The target was a DUF4376 domain-containing protein from Novosphingobium. Its site consisted of several strands and their adjoining loops, against which lay a helical minibinder of 83 residues. All structures and binding outcomes here came from computational prediction, and none was measured experimentally.

Target sequence: MAHIFHIEREGHGGDPQPISLPEWTEVVARVEGVRMAHGDACAINPLTEDRIVIPNRGGDVELFRPDCQQWMRALWWTPEGTVRFAAPATDEDPVVQTAKVLAAQLEARVVDDDGRVYN

Starting binder: MKELTAKEAMSKAYKLVFEEAKNPKERRENAKYALEELRPFLKDEKYKKLMKLVNAPVDPKKQLQFIIQLMDFAARLLDEEEQ

A model of the two together, with the target as the first chain:
């Protein structure tokens, strides 16, 4: 069972074709329902205010979730030139369909960590 | 007894929370079990903070979104620490 999904691109012969941060930024600006996130990813305990931080290296992206009407951090770009996101929590989660739209604009594919391709 | 990989542990954690739990009470309880499955792959300080976070009081109407955010954050944390 796969847990982390990737948007990745391959050239002729199957060699990796990295997605650059400027390309990622431009595609996110063109696709409805996603936007670049500002600041680091944080989980904050509301009682103690302790926090856990994952640094945003540039390229963290929020996804709009219609069921709760909130923007929520969902995708992150890596320096290796892939984009990653966690597997959908429920059948109504829009993340895979939205990732397919983003991938199409990059001439890339959505792949899970078991190698299954999502067209 | 076999030890799970980080990937297998995270998949099991997601199943406990999102497939097996039928209501908010079960979801919170299974989220605790999910974090226990992740224990071997997390730094001690982060595991303790996540466990306190899963126990934080939250509006029942927002509990599912809270748990989704928690599990997605844990998944990313594991993905980043496996690098």
């Amino acid at each position: 069972m796969a847990h982390i999904f990737h948007i990745e691109r391959e050239g002729h012969g199957g060699d990796p074709q990295p997605i650059s941060l400027p390309e990622w930024t431009e595609v996110v600006a063109r696709v409805e329902g996603v936007r670049m996130a500002h600041g680091d990813a944080c989980a904050i305990n509301p009682l103690t205010e302790d926090r856990i931080v994952i640094p945003n290296r540039g390229g963290d992206v929020e996804l709009f979730r219609p069921d709760c009407q909130q923007w929520m951090r969902a995708l992150w770009w890596t320096p290796e030139g892939t984009v990653r996101f966690a597997a959908p929590a429920t059948d109504e989660d829009p993340v895979v369909q939205t990732a397919k739209v983003l991938a199409a604009q990059l001439e890339a594919r959505v792949v899970d960590d078991d190698g299954r391709v999502y067209n | 007894m076999k030890e799970l990989t980080a990937k297998e542990a995270m998949s099991k954690a997601y199943k406990l929370v999102f497939e097996e739990a039928k209501n908010p009470k079960e979801r919170r309880e299974n989220a605790k079990y999910a974090l226990e499955e992740l224990r071997p792959f997390l730094k001690d300080e982060k595991y303790k903070k996540l466990m306190k976070l899963v126990n934080a009081p939250v509006d029942p109407k927002k509990q599912l979104q809270f748990i989704i955010q928690l599990m997605d954050f844990a998944a990313r944390l594991l993905d980043e620490e496996e690098q």

Target residues are always identified as such; all others belong to the binder.

## Mutant 1

Predicted affinity increased with p.Glu3Lys + p.Lys52Ser, which became the working design. In helix 3, Lys52 had only grazed target Asn45, whereas Ser52 hydrogen-bonded to it through both side chain and backbone. Loop position 3 made no lasting contact either way, so serine was the likelier contributor, although neither change was tested alone.

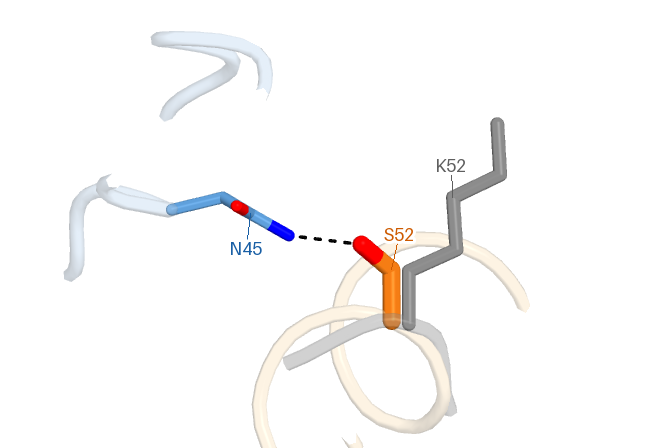
The p.Lys52Ser change beside target Asn45, with the old side chain gray, the new one orange and target residues blue. Each close-up shows one of several predicted models, with close polar atoms joined by dashes; the description keeps to bonds found in a majority of the models.

## Mutant 2

The pair p.Leu50Lys + p.Ala75Leu was strongly disfavored by the calculation, and no reliable complex emerged. Leu50 had rested against target Ile52, and Ala75 in helix 4 against target His3. Either a charge at a hydrophobic contact or extra bulk beside the histidine could have been responsible.

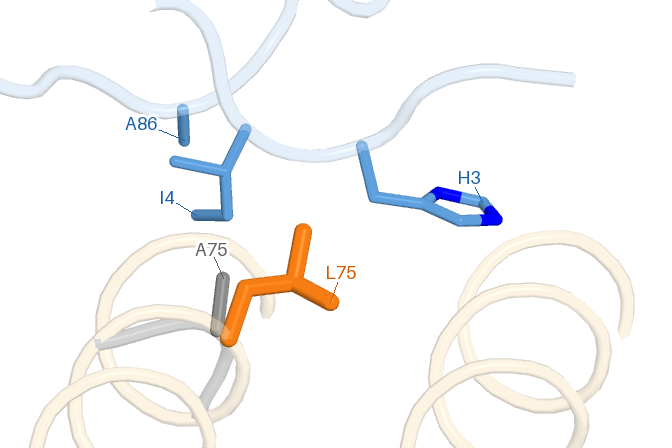
The p.Ala75Leu change near target His3, Ile4 and Ala86.

## Mutant 3

Computed binding fell sharply with p.Lys49Glu + p.Arg76Lys, leaving the binder's placement uncertain. Lys49 had touched target Ile52, while Arg76 lay against target Ile54 and Trp76 and formed a salt bridge with target Asp60. Lysine kept the charge but lacked arginine's broad, flat tip, one possible explanation alongside the charge reversal at 49.

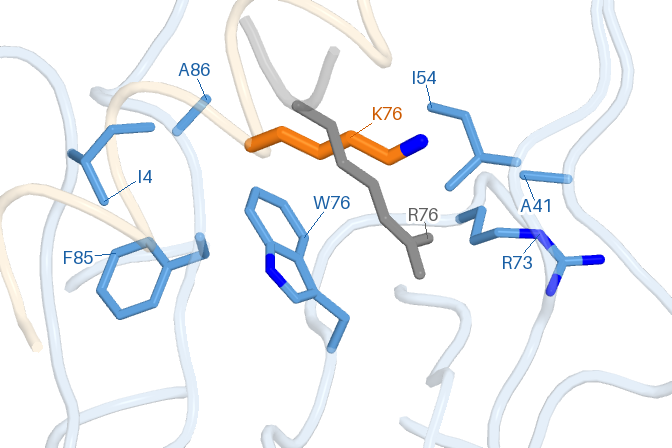
The p.Arg76Lys change, overlaid on the earlier pose, near target Ile54, Arg73 and Trp76.

## Mutant 4

The combination p.Lys15Asn + p.Pro57Met + p.Ile68Glu was predicted to destabilize the complex severely, and gave no dependable pose. Lys15 had contacted target Met1, loop residue Pro57 target Leu47, and Ile68 target Arg65, Met72 and Ala89. Glutamate may have suited that partly nonpolar patch poorly, but the effects could not be separated.

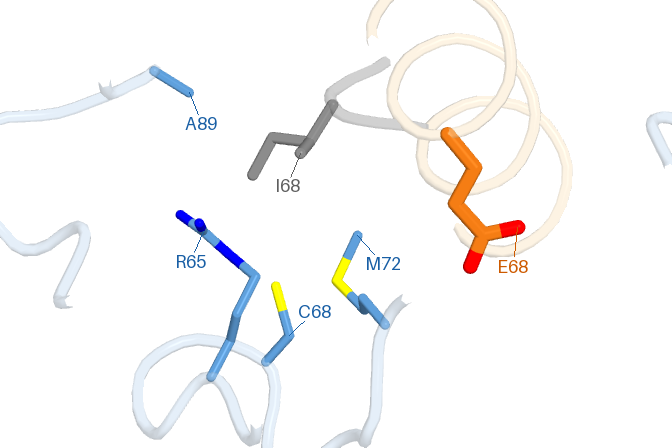
The p.Ile68Glu change, overlaid on the earlier pose, near target Arg65, Cys68, Met72 and Ala89.

## Mutant 5

With p.Ala56Asp + p.Ile68Val + p.Phe73Gln, predicted affinity dropped steeply and the binding mode was unresolved. Phe73 had covered target Ala41, Cys42, Ala43, Ile52 and Ile54, a hydrophobic surface that glutamine would probably cover poorly. Shortening Ile68, or adding charge where Ala56 brushed target Asn45 and Pro46, may also have mattered.

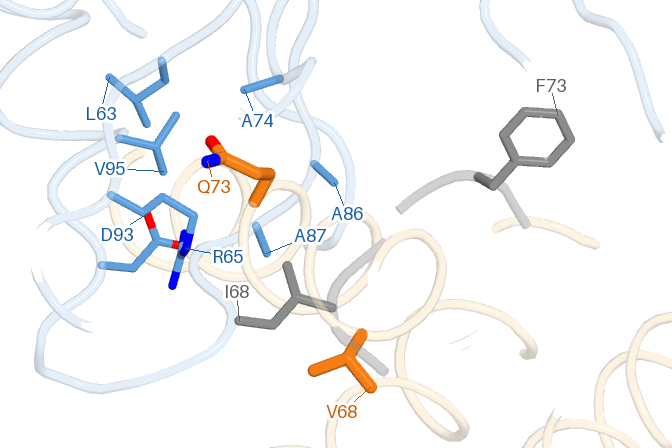
The p.Phe73Gln and p.Ile68Val changes, overlaid on the earlier pose, with target Leu63, Arg65, Ala74 and Ala86.

## Mutant 6

The calculation heavily disfavored p.Met10His + p.Pro57Met + p.Gln65Thr. His10 still met target His3, but Met57 lost proline's contact with target Leu47. Thr65 retained target Met72 while losing target Cys68 and Gln70. Weaker packing, and perhaps a looser loop without proline, offered a plausible explanation.

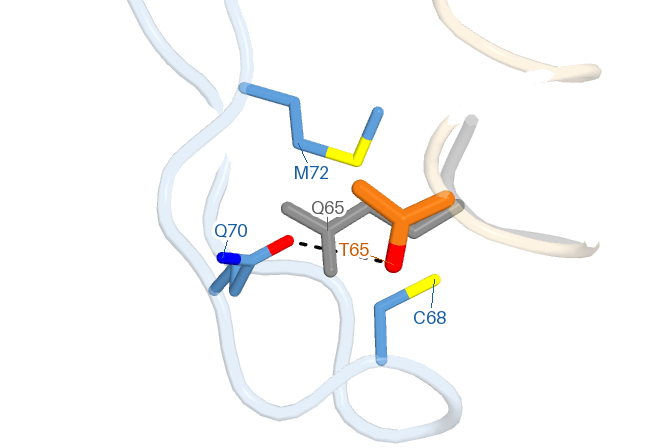
The p.Gln65Thr change beside target Cys68, Gln70 and Met72.

## Mutant 7

Computed binding went far down for p.Met10His + p.Asp79Lys + p.Gln83Leu, with no trustworthy pose. Met10 had lain against target His3, and Gln83 had scarcely reached the target. Asp79 had formed a salt bridge with target Arg84, so lysine could have replaced attraction with repulsion, though this change was not isolated.

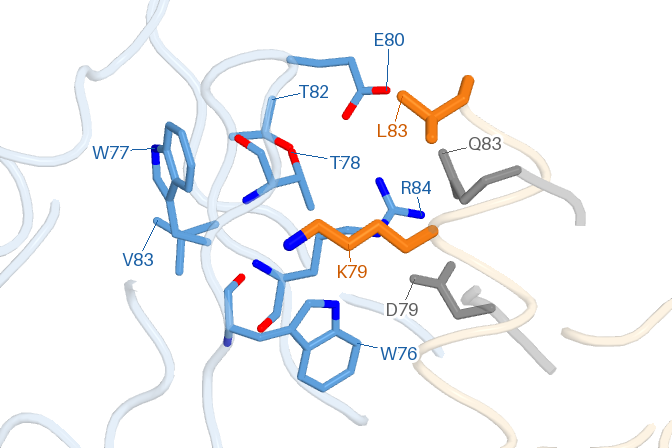
The p.Asp79Lys and p.Gln83Leu changes, overlaid on the earlier pose, near target Trp76, Glu80 and Arg84.

## Mutant 8

The change p.Ile68Tyr left predicted affinity about the same and was not kept. Tyrosine preserved contact with target Arg65 and Met72, reached target Cys68 and hydrogen-bonded to target Asp67, but gave up target Ala89. Helix 1 also lost some contacts, so gains and losses may have cancelled.

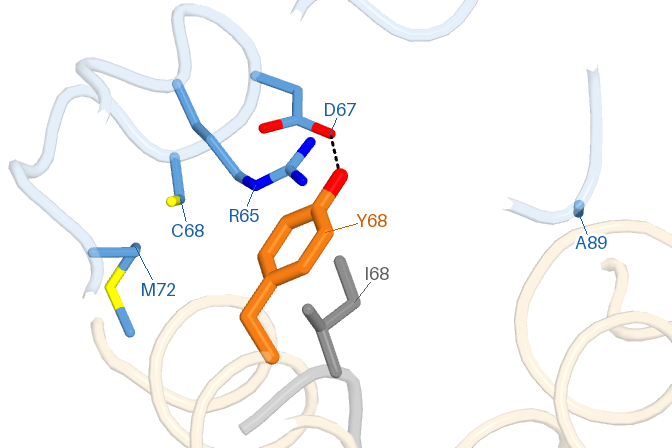
The p.Ile68Tyr change among target Arg65, Asp67, Cys68, Met72 and Ala89.

## Mutant 9

Computed binding hardly moved with p.Leu64His + p.Leu77Ile, and the working design stayed. Both residues at 64 merely skimmed target Asp67. Ile77 sat against target Ile54 as leucine had, consistent with an exchange between similarly sized hydrophobic groups.

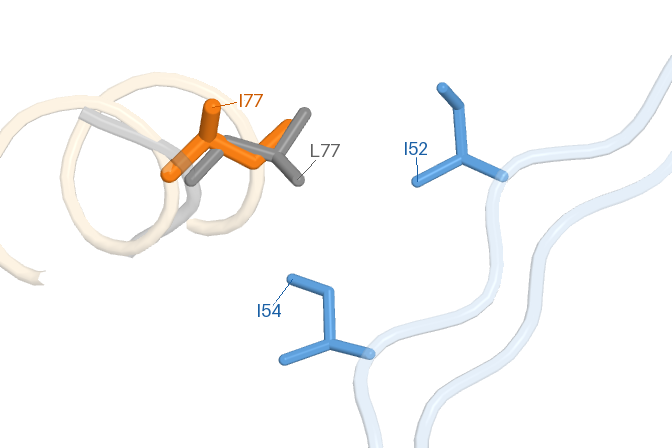
The p.Leu77Ile change beside target Ile52 and Ile54.

## Mutant 10

A large decrease in predicted affinity followed p.Met10Asn + p.Ser52Thr. Asn10 still touched target His3, but Thr52 lost serine's hydrogen bonds to target Asn45, perhaps because its extra methyl disturbed the fit. Ser11 and Lys15 also lost contact with target Met1, so either end of the interface could have contributed.

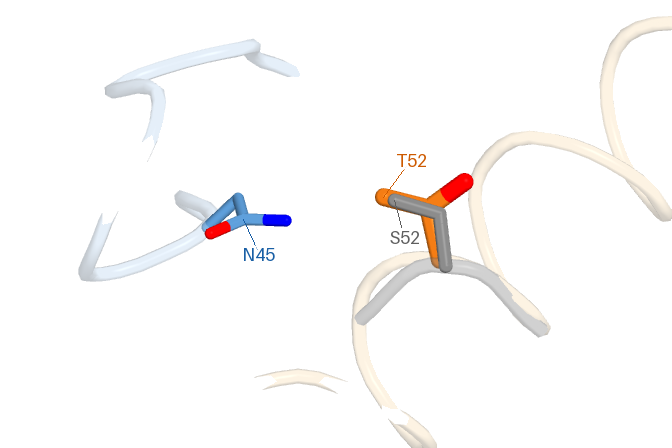
The p.Ser52Thr change beside target Asn45.

## Mutant 11

The change p.Asp72Gln was predicted to stabilize the complex and entered the working design. Aspartate had made only glancing contact with target Arg73 and Ala86. The longer, neutral glutamine settled against target Ala86 and hydrogen-bonded to the backbone of target Ala87, as Tyr14 now did too. Its amide could donate a hydrogen bond, which a carboxylate could not, and this probably helped.

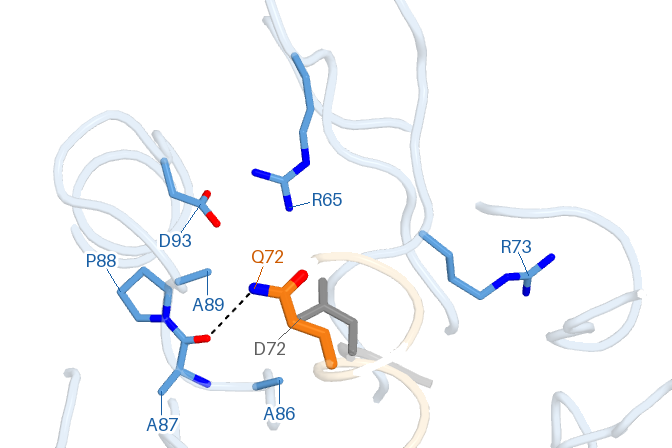
The p.Asp72Gln change near target Arg73, Ala86 and Ala87.

## Mutant 12

Predicted affinity decreased with p.Asp79Glu. Glutamate kept the salt bridge to target Arg84 and added a hydrogen bond to target Trp76, but left target Ile4. Meanwhile, Met10 lost target His3 and Tyr14 lost its bond to target Ala87. The extra length apparently shifted the fit despite the conserved charge.

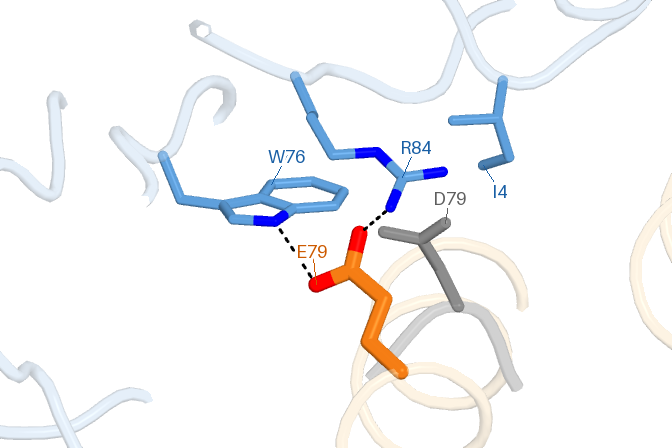
The p.Asp79Glu change among target Ile4, Trp76 and Arg84.

## Mutant 13

The set p.Tyr14Trp + p.Leu50His + p.Glu80Asp was strongly disfavored by the calculation and could not be placed reliably. Tryptophan removed the hydroxyl available to target Ala87, histidine put a polar ring where leucine had met target Ile52, and aspartate shortened a side chain that had formed a salt bridge with target Arg57. Any of these might have hurt.

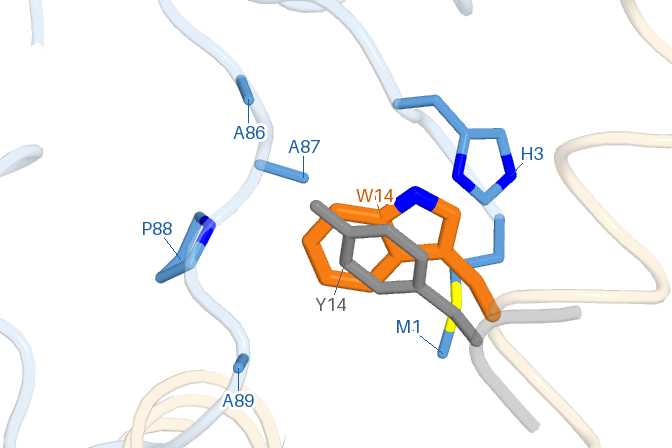
The p.Tyr14Trp change, overlaid on the earlier pose, near target His3, Ala87 and Pro88.

## Mutant 14

On its own, p.Tyr14Arg made little difference to computed binding and was set aside. Arginine stayed against target Ala87 but hydrogen-bonded to the backbone of target Pro88 instead, seemingly an even trade.

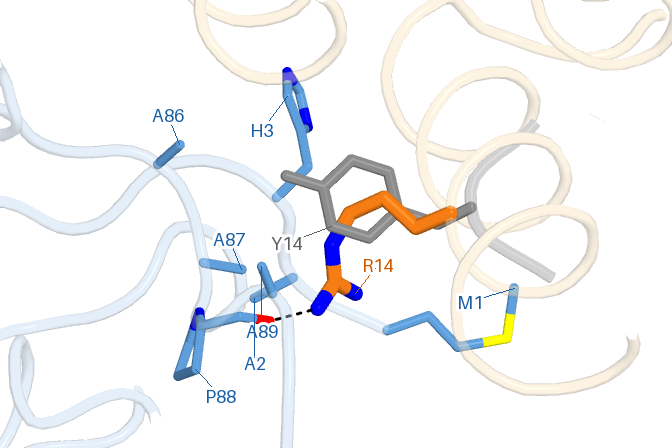
The p.Tyr14Arg change near target Ala87, Pro88 and Ala89.

## Mutant 15

Predicted affinity was essentially unchanged by p.Gln65Ala + p.Ile68Tyr + p.Leu78Ile, so the working design stood. Ala65 added target Cys68 to its contact with target Met72, Tyr68 traded target Ala89 for target Arg65 and Met72, and Ile78 newly reached target His3. Losing Tyr14's hold on target Ala87 may have offset these gains.

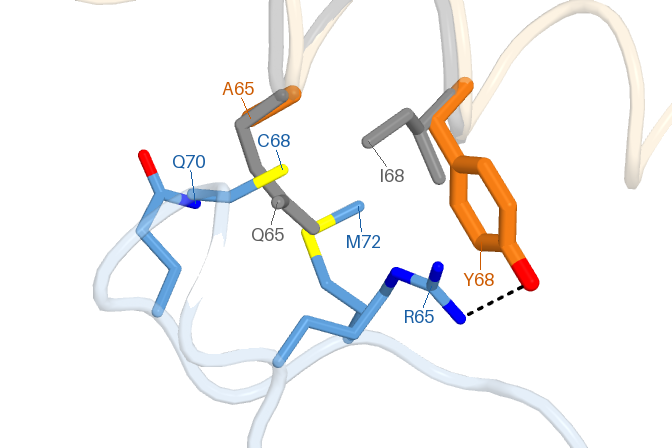
The p.Gln65Ala and p.Ile68Tyr changes, with the old binder overlaid on the new pose, near target Arg65, Cys68, Gln70 and Met72.

## Mutant 16

Computed binding went up with p.Tyr14Arg + p.Gln65Ala + p.Leu78Ile, and all three were carried forward. Arg14 lay against target Ala87 without tyrosine's hydrogen bond. Ala65 touched target Cys68 and Gln70 as well as Met72, perhaps because its small size allowed a closer approach, and Ile78 gained target His3. Each change had appeared in a neutral mutant, suggesting that the benefit depended on the combination.

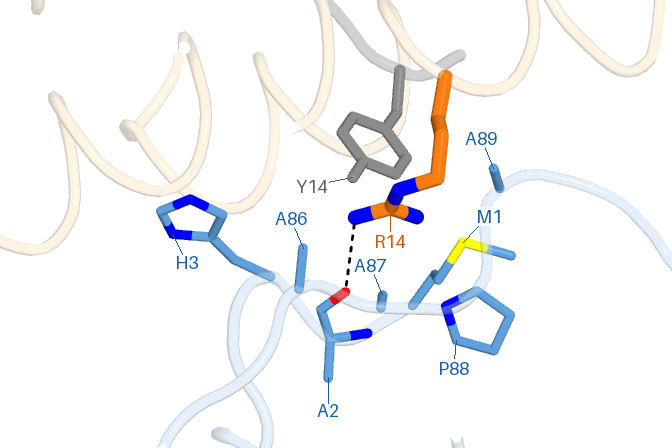
The p.Tyr14Arg change near target His3, Ala87 and Pro88.

## Mutant 17

The calculation was indifferent to p.Ser11Glu + p.Asn23Ser + p.Asp44Glu, which was not adopted. Glu11 leaned on target Met1, which serine had only brushed, without evident benefit. Positions 23 and 44 remained out of steady contact.

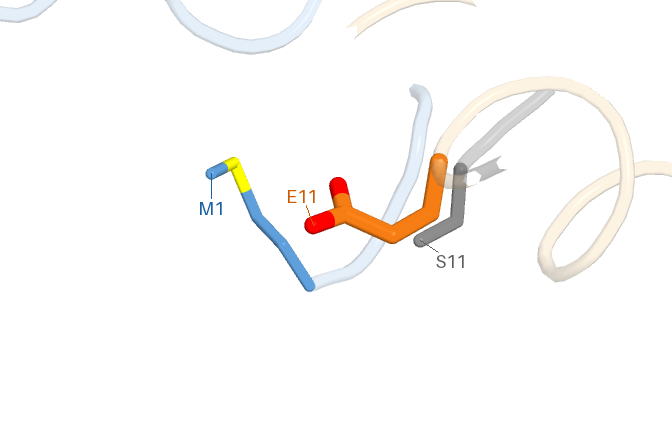
The p.Ser11Glu change beside target Met1.

## Mutant 18

With p.Tyr47Phe + p.Lys49Gly, predicted affinity held level and the working design was retained. Position 47 made no lasting target contact with either ring. Glycine gave up most of lysine's contact with target Ile52, suggesting that this contact was dispensable.

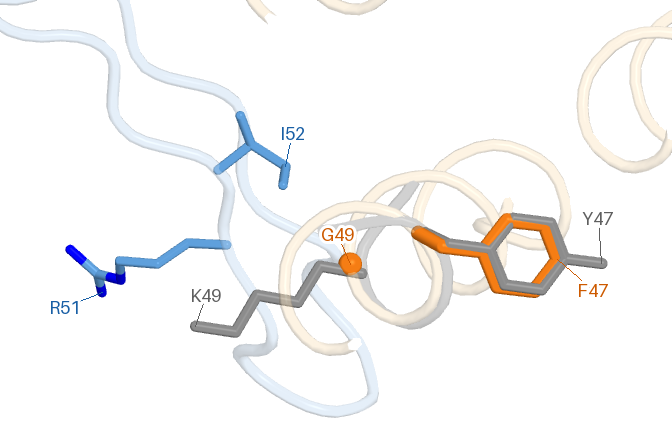
The p.Lys49Gly and p.Tyr47Phe changes, shown with target Arg51 and Ile52.

## What the predictions favored

The best design was mutant 16, carrying p.Glu3Lys + p.Tyr14Arg + p.Lys52Ser + p.Gln65Ala + p.Asp72Gln + p.Leu78Ile. Its predicted binding was far better than that of the start, and its interface was modelled with confidence.

Final binder: MKKLTAKEAMSKARKLVFEEAKNPKERRENAKYALEELRPFLKDEKYKKLMSLVNAPVDPKKQLAFIIQLMQFAARLIDEEEQ

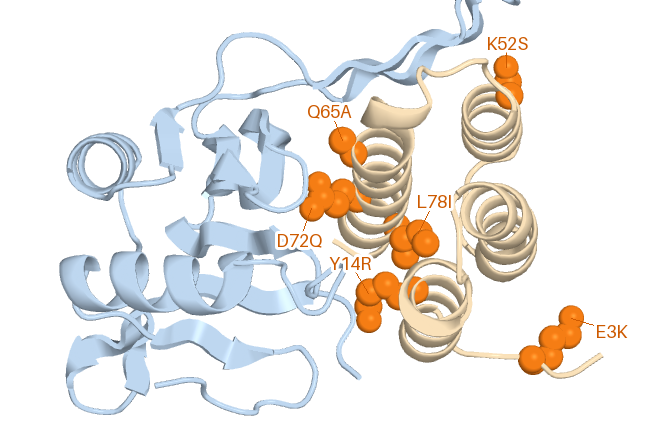
The final complex, with the target pale blue, the binder pale orange and side chains that differ from the start as orange spheres.

The predictions favored a hydrophobic center, with Phe73, Leu50, Leu53 and leucine or isoleucine at 77 covering the target strand surface around Ala43, Ile52 and Ile54. Around it they favored specific polar partners: Ser52 for target Asn45, Arg76 for target Asp60 and the short Asp79 for target Arg84. Neutral Gln72 outperformed aspartate, although its contacts did not persist in the final model.

At the edges, the favored arrangement placed Met10, Ala75 and Ile78 by target His3, Pro57 on target Leu47, and Arg14 by target Ala87 together with a small Ala65 by target Met72. Position 68 accepted isoleucine or tyrosine, and positions 11 and 64 tolerated substitution.

The clearest change to avoid was lengthening Asp79, which lowered predicted affinity by itself. Other warnings came only from combined changes: polar residues at 10, 50 or 73, lysine at 76 or 79, threonine at 52, glutamate at 68, extra bulk at 75 and loss of Pro57.